Side-chain changes in a nanobody against a Gordonia oxidoreductase

The starting design was a 124-residue nanobody (VHH), modelled with its CDR2, nearby framework and CDR3 against an oxidoreductase from Gordonia. The target sequence may represent a single domain of that enzyme.

Target: MKPVRTPLDRLRELIEASRPECEHCAAKAVLRLTYTENYWRRTLWGEVYVCADHADAEAAYRRAHGMVQEIKWL

Starting nanobody: QVQLQESGGGLVQAGGSLRLSCTVSGRLDSNDAVGWFRQAAGKGREFVAAMRWKRGQSYHTDSVKGRFTISKDSAKNTMYLQMNSLKPEDTAVYYCAHAKSLRPIVYEEYVENWGQGTQVTVSS

Predicted structure:
């Protein structure tokens, strides 16, 4: 027997379908990192989306090469 | 060859909003980036924002932080620049740009393909 779909279920499905993929694999991202880094003579504000499996490595990389400004759970 | 076509420019009052579109055709690889530059009268072209075409990583310049958002609609092969809280100094011709990777796109000499440009004018 299939469960009844509620309006909240439909909203949840739309939100999940709109989530970006992880930068490093095909999984859906669970975090958005906002960070800075220097590239030549410019300071860049960057944003990247990562899944649970890649989150720690990405955060460590961005801290090693600049500053992590915000971590937002999706 | 990658081709780019901008639209959505126009005249808007300070504090207003405008959304630019860039329709992308041709074959783009996993590292390719698409983004926006702008050129005010008498000035060079300056980087505004860009994102990796097949992923979500993006960069933007300080002057538009918190005001401009870059996004894409993969089904329509279209990239957008949502511009909020517009100021007269945002007045410029806005160009869509394509490069083979994301970080180099911030320098115009690494841009491989340009659109024709769309004028944005912000009146005080």
């Amino acid at each position: 027997m299939k469960p009844v779909r509620t309006p909240l279920d439909r909203l949840r499905e739309l939100i999940e379908a709109s989530r970006p993929e992880c930068e490093h694999c095909a999984a859906k991202a669970v975090l958005r990192l906002t960070y800075t880094e220097n590239y030549w003579r410019r300071t860049l504000w960057g944003e990247v989306y990562v899944c649970a499996d890649h989150a720690d490595a990405e955060a460590a990389y961005r801290r090693a090469h600049g500053m992590v400004q915000e971590i937002k759970w999706l | 060859q990658v081709q780019l076509q901008e639209s959505g420019g126009g005249l808007v009052q300070a504090g207003g909003s405008l959304r630019l579109s860039c329709t992308v055709s041709g074959r783009l690889d996993s590292n390719d980036a698409v983004g926006w530059f702008r050129q005010a009268a008498g000035k060079g072209r300056e980087f505004v924002a860009a994102m990796r075409w097949k992923r979500g990583q993006s960069y933007h310049t300080d002057s538009v932080k918190g005001r401009f958002t870059i996004s894409k609609d993969s089904a329509k092969n279209t990239m957008y620049l949502q511009m909020n809280s517009l100021k007269p100094e945002d007045t410029a011709v806005y160009y869509c740009a394509h490069a083979k990777s994301l970080r180099p796109i911030v320098y115009e000499e690494y841009v491989e393909n340009w659109g024709q440009g769309t004028q944005v004018t912000v009146s005080s």

Residues are numbered sequentially along each chain, rather than by an antibody scheme. Every structure and binding outcome here was computed, and none was measured.

In CDR2, R52 and R55 formed salt bridges with target E23 and E21, respectively, while G56 and Q57 hydrogen-bonded to E23 through their backbones. Binder S58 and framework H60 paired backbone to backbone with target E47 and W45, and binder Y59 lay between them against the target's strands. Framework D62 and K65 also met target W45. In CDR3, R103 formed a salt bridge with target E37, while V106, Y107 and Y110 covered the region around target Y39 and W40.

Each trial changed the nanobody and was compared with the parent sequence, meaning the best design up to that point.

Trial 1. With Y59→F in CDR2, binding to the target was predicted to be far poorer. Y59 had hydrogen-bonded to target Y35 and E37 while packing against them and against L44 and G46. Phenylalanine keeps the ring but lacks the hydroxyl, and the variant could not be placed reliably on the target. This suggested that the site needed a polar group as well as a ring. The parent sequence was kept.

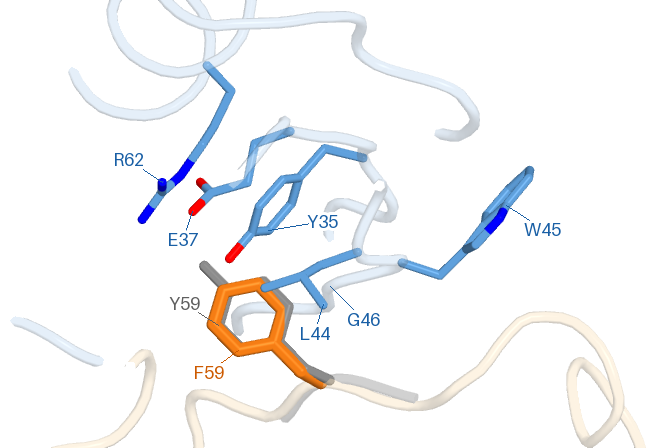
Y59→F near target Y35, E37 and L44, with the old side chain in gray, the new one in orange and target residues in blue. These views use one predicted model apiece and draw its polar contacts as dashes; the text counts only contacts that most of the models share.

Trial 2. Predicted affinity following R55→P in CDR2 turned out much lower. R55 had paired with target E21, hydrogen-bonded to the backbone of C22 and C25, and rested against E23. Proline offers neither the charge nor the hydrogen-bond donors, and it restricts the backbone. Any of these could explain why no dependable binding arrangement emerged, and the change was dropped.

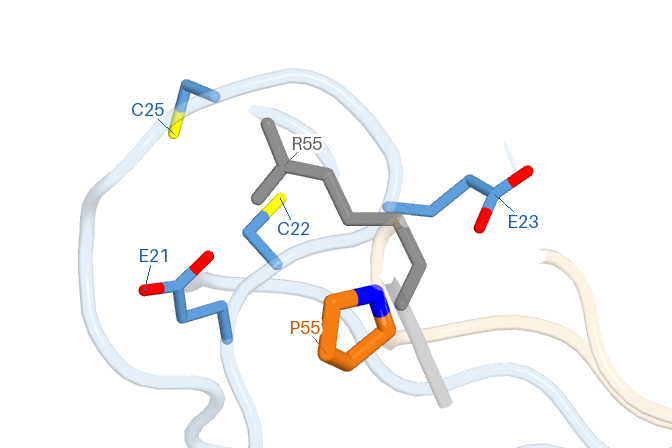
R55→P beside target E21, C22, E23 and C25.

Trial 3. With G56→N and Q57→R together in CDR2, the modelled complex seemed more tightly bound. N56 kept glycine's backbone bond to target E23, added hydrogen bonds to the backbone of E21 and Y49, and packed against Y49. R57 preserved glutamine's contacts with target E23, Y35 and V48 and added salt bridges to target E23 and E58. These gains apparently outweighed its closeness to the positively charged target R62 and the loss of binder R55's salt bridge. Neither change could be credited alone, and both entered the parent sequence.

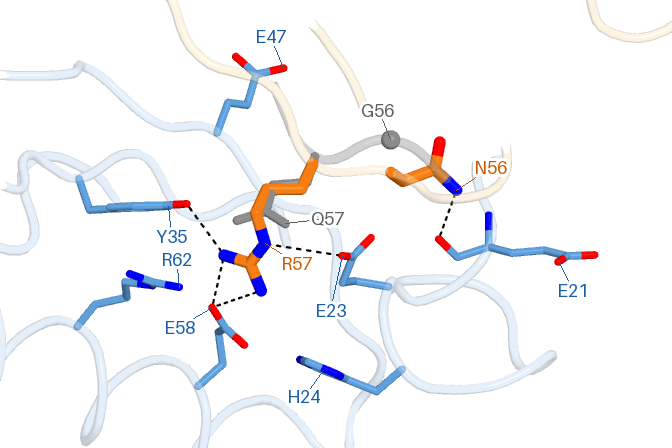
G56→N and Q57→R among target E21, E23, Y35, E58 and R62.

Trial 4. Once R57→Y was made, binding was expected to be far poorer. R57 had reached the target's acidic E23 and E58, and a neutral, rigid ring cannot replace those salt bridges. Their loss may have contributed, but the variant had no trustworthy position on the target from which to judge. R57 stayed.

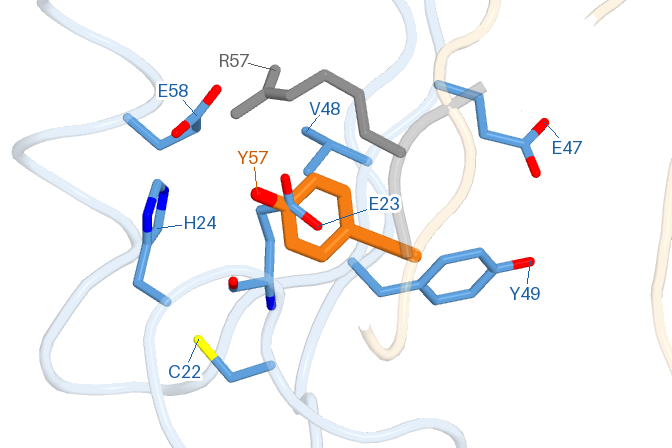
R57→Y, with the variant laid onto the earlier design's pose, near target E23, V48 and E58.

Trial 5. Computed affinity following R57→Y combined with P104→E in CDR3 came out much lower. P104 had only grazed target Y39, so it had little direct contact to lose. Again the placement of the nanobody was uncertain. Since R57→Y had done as much alone, the result said little about glutamate at 104, and neither change was kept.

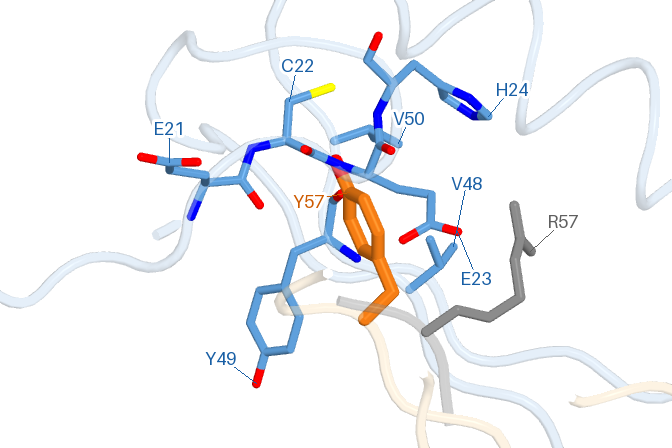
R57→Y from the paired change, laid onto the earlier design's pose, near target E23, V48 and Y49.

Trial 6. With R57→W, the predicted complex seemed more loosely bound. Tryptophan retained the contacts with target E23, V48 and Y35 but gave up the salt bridges, and neighbouring N56 lost its hydrogen bonds. Binder R55 regained target E21, and packing was added at target P20 and W45, apparently without making up the difference. Charge at 57 thus looked useful, although the contacts did not explain why tryptophan fared less badly than the smaller tyrosine. The parent sequence stood.

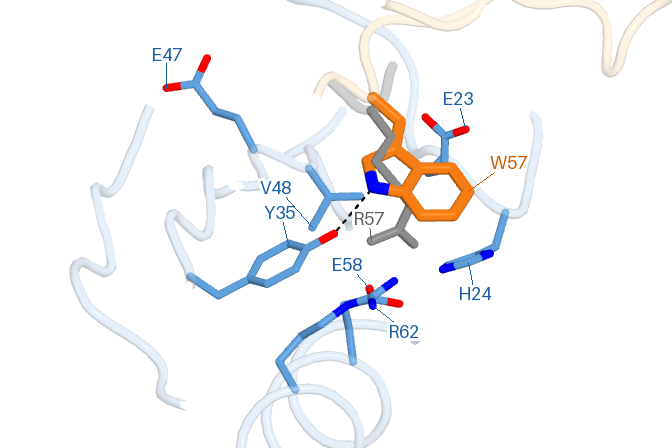
R57→W near target E23, Y35, V48 and E58.

Trial 7. When R55→Y was made, the predicted binding was far poorer. In this parent sequence, R55's only steady contact was packing against target E23, yet the tyrosine variant found no convincing fit. That contact alone did not account for so large a drop, though a positive charge may still have helped beside the acidic target loop. R55 was retained.

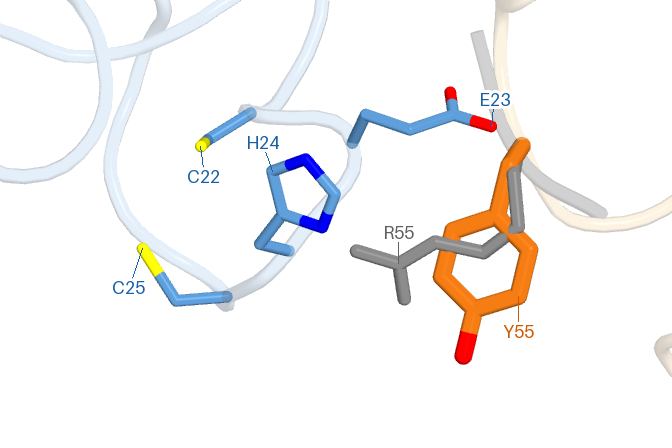
R55→Y beside target C22, E23, H24 and C25.

Trial 8. Predicted affinity following N56→Y turned out higher. The hydrogen bonds from N56 to target E21, E23 and Y49 disappeared, and the new ring packed against target P20 and Y49. Binder R52 gained a bond to the backbone of target E23, and R55 recovered its salt bridge with E21, while R57 lost its links to target Y35 and E58. Proline and tyrosine both offer good surfaces for an aromatic ring, so this packing plausibly drove the gain, helped by the neighbouring arginines. Y56 joined the parent sequence.

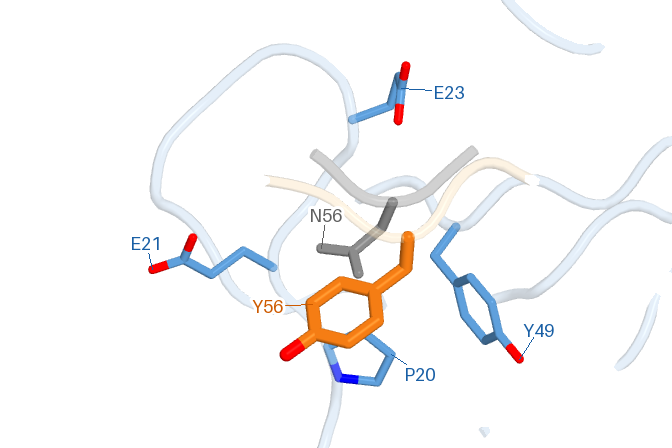
N56→Y near target P20, E21, E23 and Y49.

Trial 9. With Y59→D and P104→I, the modelled complex seemed much more loosely bound. The nanobody sat differently on the target. D59 had none of tyrosine's contacts along the strands and lay near target E23, another negative charge. I104 packed against target Y39 and L44, more than proline had done, but within this altered arrangement. Given trial 1, losing Y59 was the likelier cause, though the pair did not isolate it. Both changes were discarded.

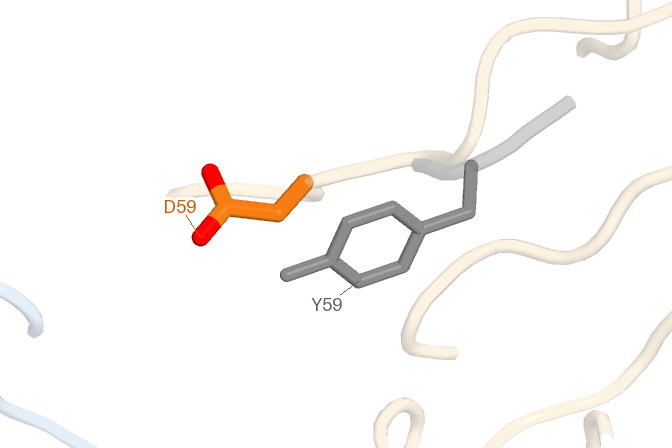
Y59→D, with the old binder laid onto the new pose and no target residue close enough to be drawn.

Trial 10. When R55→Y was made in the parent sequence that now carried Y56, binding was expected to be poorer. Tyrosine still packed against target E23 but lost arginine's salt bridge to E21 and its hydrogen bond to the C22 backbone. Binder R52 also exchanged its bond to the E23 backbone for packing. The penalty was milder than in trial 7, perhaps because Y56 helped hold the loop in place. R55 remained.

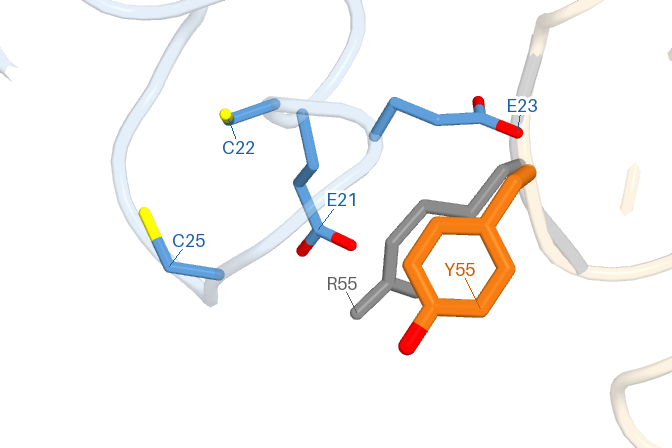
R55→Y near target E21, C22, E23 and C25.

Trial 11. Computed affinity following Y56→Q and R57→T was much lower. The pair removed both the ring lying against target P20 and Y49 and the arginine that met target E23 and V48. Glutamine offers less packing surface, and threonine is short and uncharged. No reliable complex was obtained, so the loss could not be divided between them, and the parent sequence was kept.

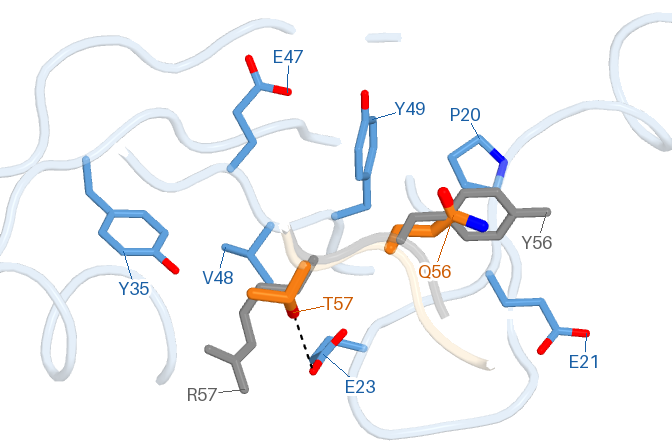
Y56→Q and R57→T among target P20, E23, V48 and Y49.

Trial 12. With Y107→R in CDR3, the predicted complex seemed more tightly bound. Y107 had hydrogen-bonded to the backbone of target Y39 and R41 and packed against Y39, W40 and R42. Arginine kept only the packing on Y39 and W40. Binder V106 and Y110 lost contact with target R42 and W40, respectively, while framework F47 and D62 gained packing on target L44 and W45. The contacts did not clearly explain the gain, although the nanobody may have settled better on its framework side. R107 was carried forward.

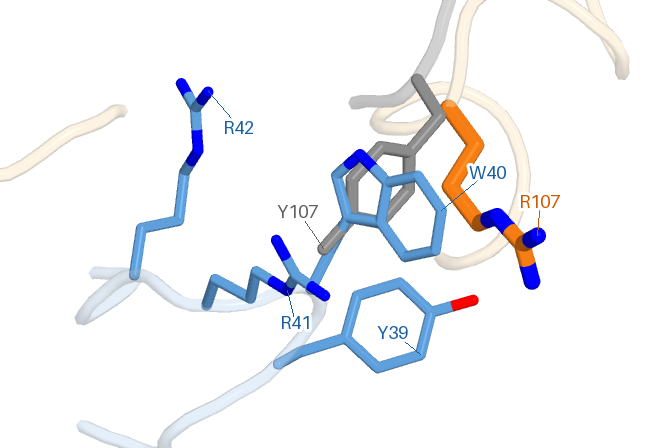
Y107→R beside target Y39, W40, R41 and R42.

Trial 13. With Y59→H and, in CDR3, R103→Y, binding was predicted to be comparable. H59 kept the hydrogen bond to target Y35 and the packing on Y35 and L44, but no longer reached E37 or G46. Y103 replaced arginine's salt bridge with hydrogen bonds to target E37 and R62, and packed against E37 and Y39. Binder R55 lost its bond to target C25, and R107 its contact with Y39. The new residues may have shared Y59's polar role, but neither was tested alone or adopted.

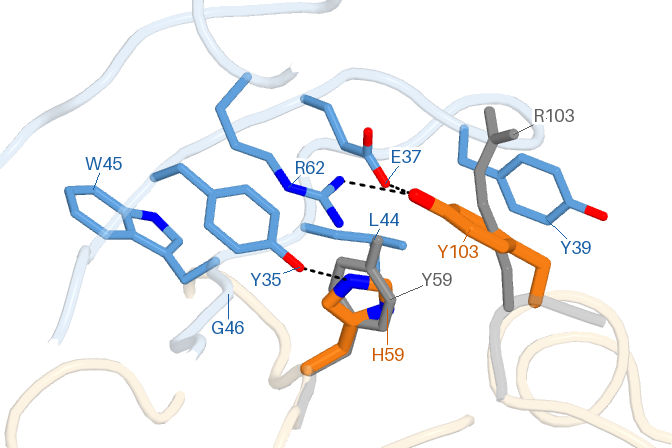
Y59→H and R103→Y near target Y35, E37, Y39, L44 and R62.

Trial 14. Predicted affinity following S58→T in CDR2 was essentially unchanged. Both residues paired with target E47 through the backbone, a contact that does not directly involve the side chain. Threonine's extra methyl group found no new partner, and S58 stayed.

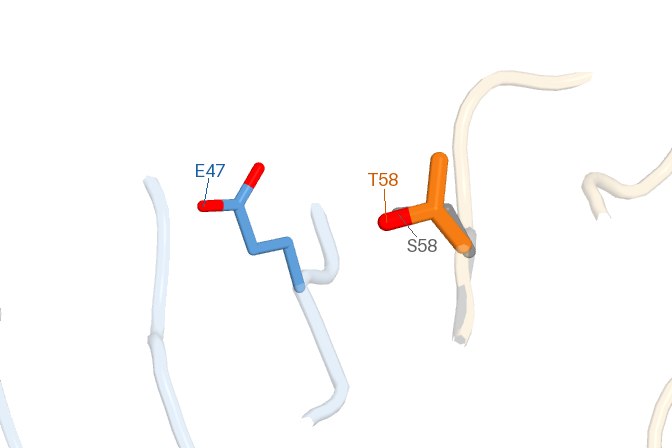
S58→T beside target E47.

Trial 15. With P104→Q, the modelled complex seemed about as tightly bound. Proline had only brushed target Y39, and glutamine made no lasting contact, as expected for a peripheral position. Binder Y59 lost its hydrogen bond to target Y35 without evident cost, suggesting that this bond was dispensable while the one to E37 remained. The change was not kept.

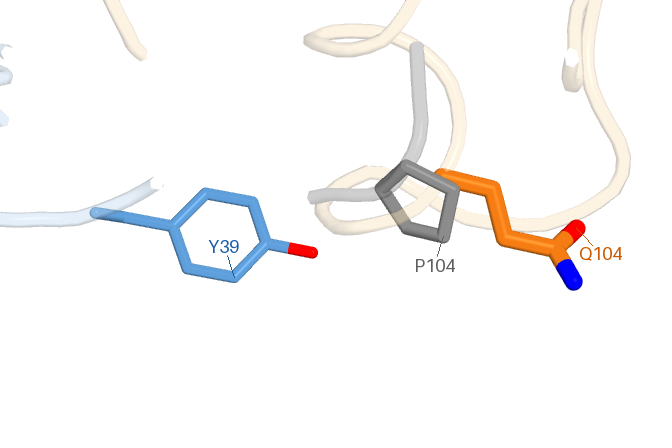
P104→Q near target Y39.

Trial 16. Once Y56→I was made, binding was expected to be far poorer. Y56 had spread across target P20 and Y49, whereas the isoleucine variant could not be positioned with confidence. Glycine and asparagine had both allowed a defined complex, so the missing ring was probably not the whole explanation. Isoleucine branches close to the backbone and may have suited the loop's shape poorly. Y56 was retained.

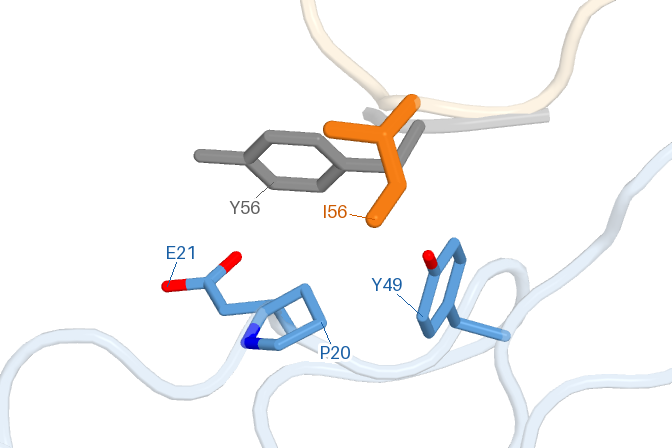
Y56→I near target P20, E21 and Y49.

Trial 17. Computed affinity following R107→M came out about the same. Methionine kept the packing on target W40 and lost that on Y39, while binder V106 gained a backbone hydrogen bond to target R42. This suggested that a long, flexible side chain against W40 mattered more here than a positive charge. The parent sequence kept R107.

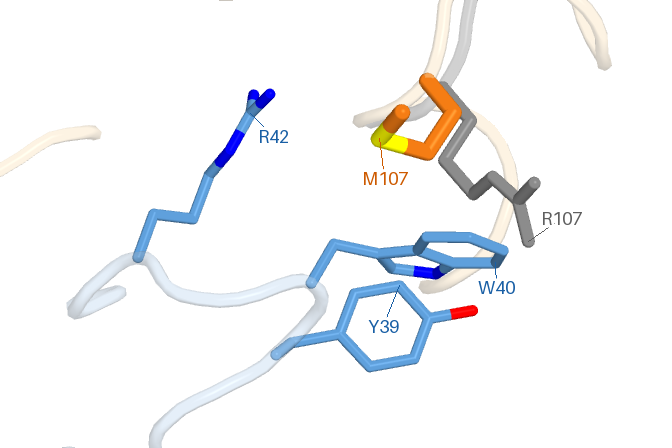
R107→M beside target Y39, W40 and R42.

Trial 18. With R57→Q and R107→Y, both returns to starting residues, the predicted complex seemed more loosely bound. Q57 regained hydrogen bonds to target E23 and Y35 but could not form the salt bridge with E23. Y107 recovered its bonds to the backbone of target Y39 and R41 and its packing on R42, while binder R55 lost its bonds to target C22 and C25. The drop agreed with trials 3 and 12, though the share of each change was unresolved. Neither was kept.

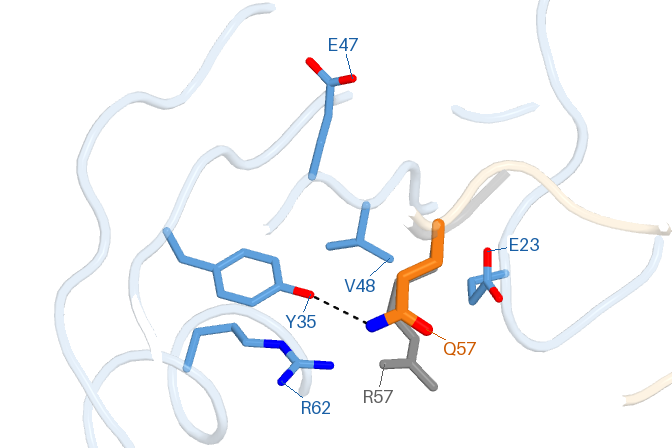
R57→Q near target E23, Y35, V48 and R62.

The best design overall was the one from trial 12, which differed from the start by G56→Y, Q57→R and Y107→R. It was predicted to bind far better than the starting nanobody, and its interface was modelled with confidence.

Final nanobody: QVQLQESGGGLVQAGGSLRLSCTVSGRLDSNDAVGWFRQAAGKGREFVAAMRWKRYRSYHTDSVKGRFTISKDSAKNTMYLQMNSLKPEDTAVYYCAHAKSLRPIVREEYVENWGQGTQVTVSS

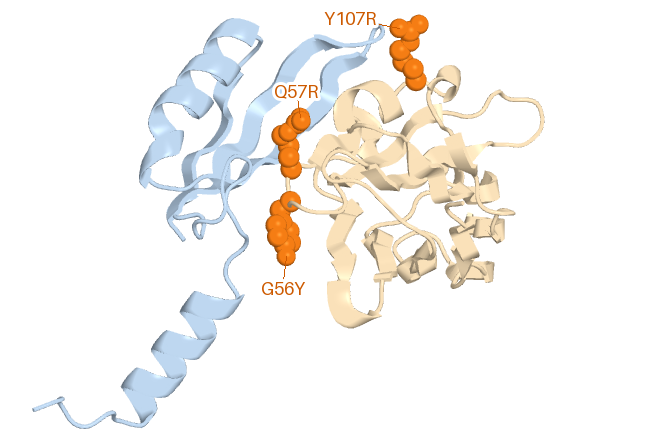
The whole final complex, with the target in pale blue, the binder in pale orange and the side chains that differ from the start as orange spheres.

Against this target, the predictions favored an interface carried mainly by CDR2. They preferred arginine at binder positions 55 and 57, alongside R52, facing the acidic loop around target E21 and E23. At binder 56 they favored tyrosine lying against target P20 and Y49. At binder 59 they favored a ring with a polar group for target Y35 and E37: tyrosine served, and histidine matched it in the company of Y103. In CDR3, a long, flexible side chain at 107, arginine or methionine, suited target W40. Binder 58 and 104 tolerated threonine and glutamine, respectively, without benefit. The framework contacts with target L44 and W45 were part of the final interface, but those binder residues were never varied.

The predictions disfavored proline or tyrosine at binder 55, isoleucine at 56, tyrosine or tryptophan at 57, and phenylalanine at 59. Aspartate at 59 and the Q56 and T57 combination also fared badly, though only as paired changes. Extra hydrogen bonds were no assurance of better predicted binding, since the preferred residues at 56 and 107 both gave some up.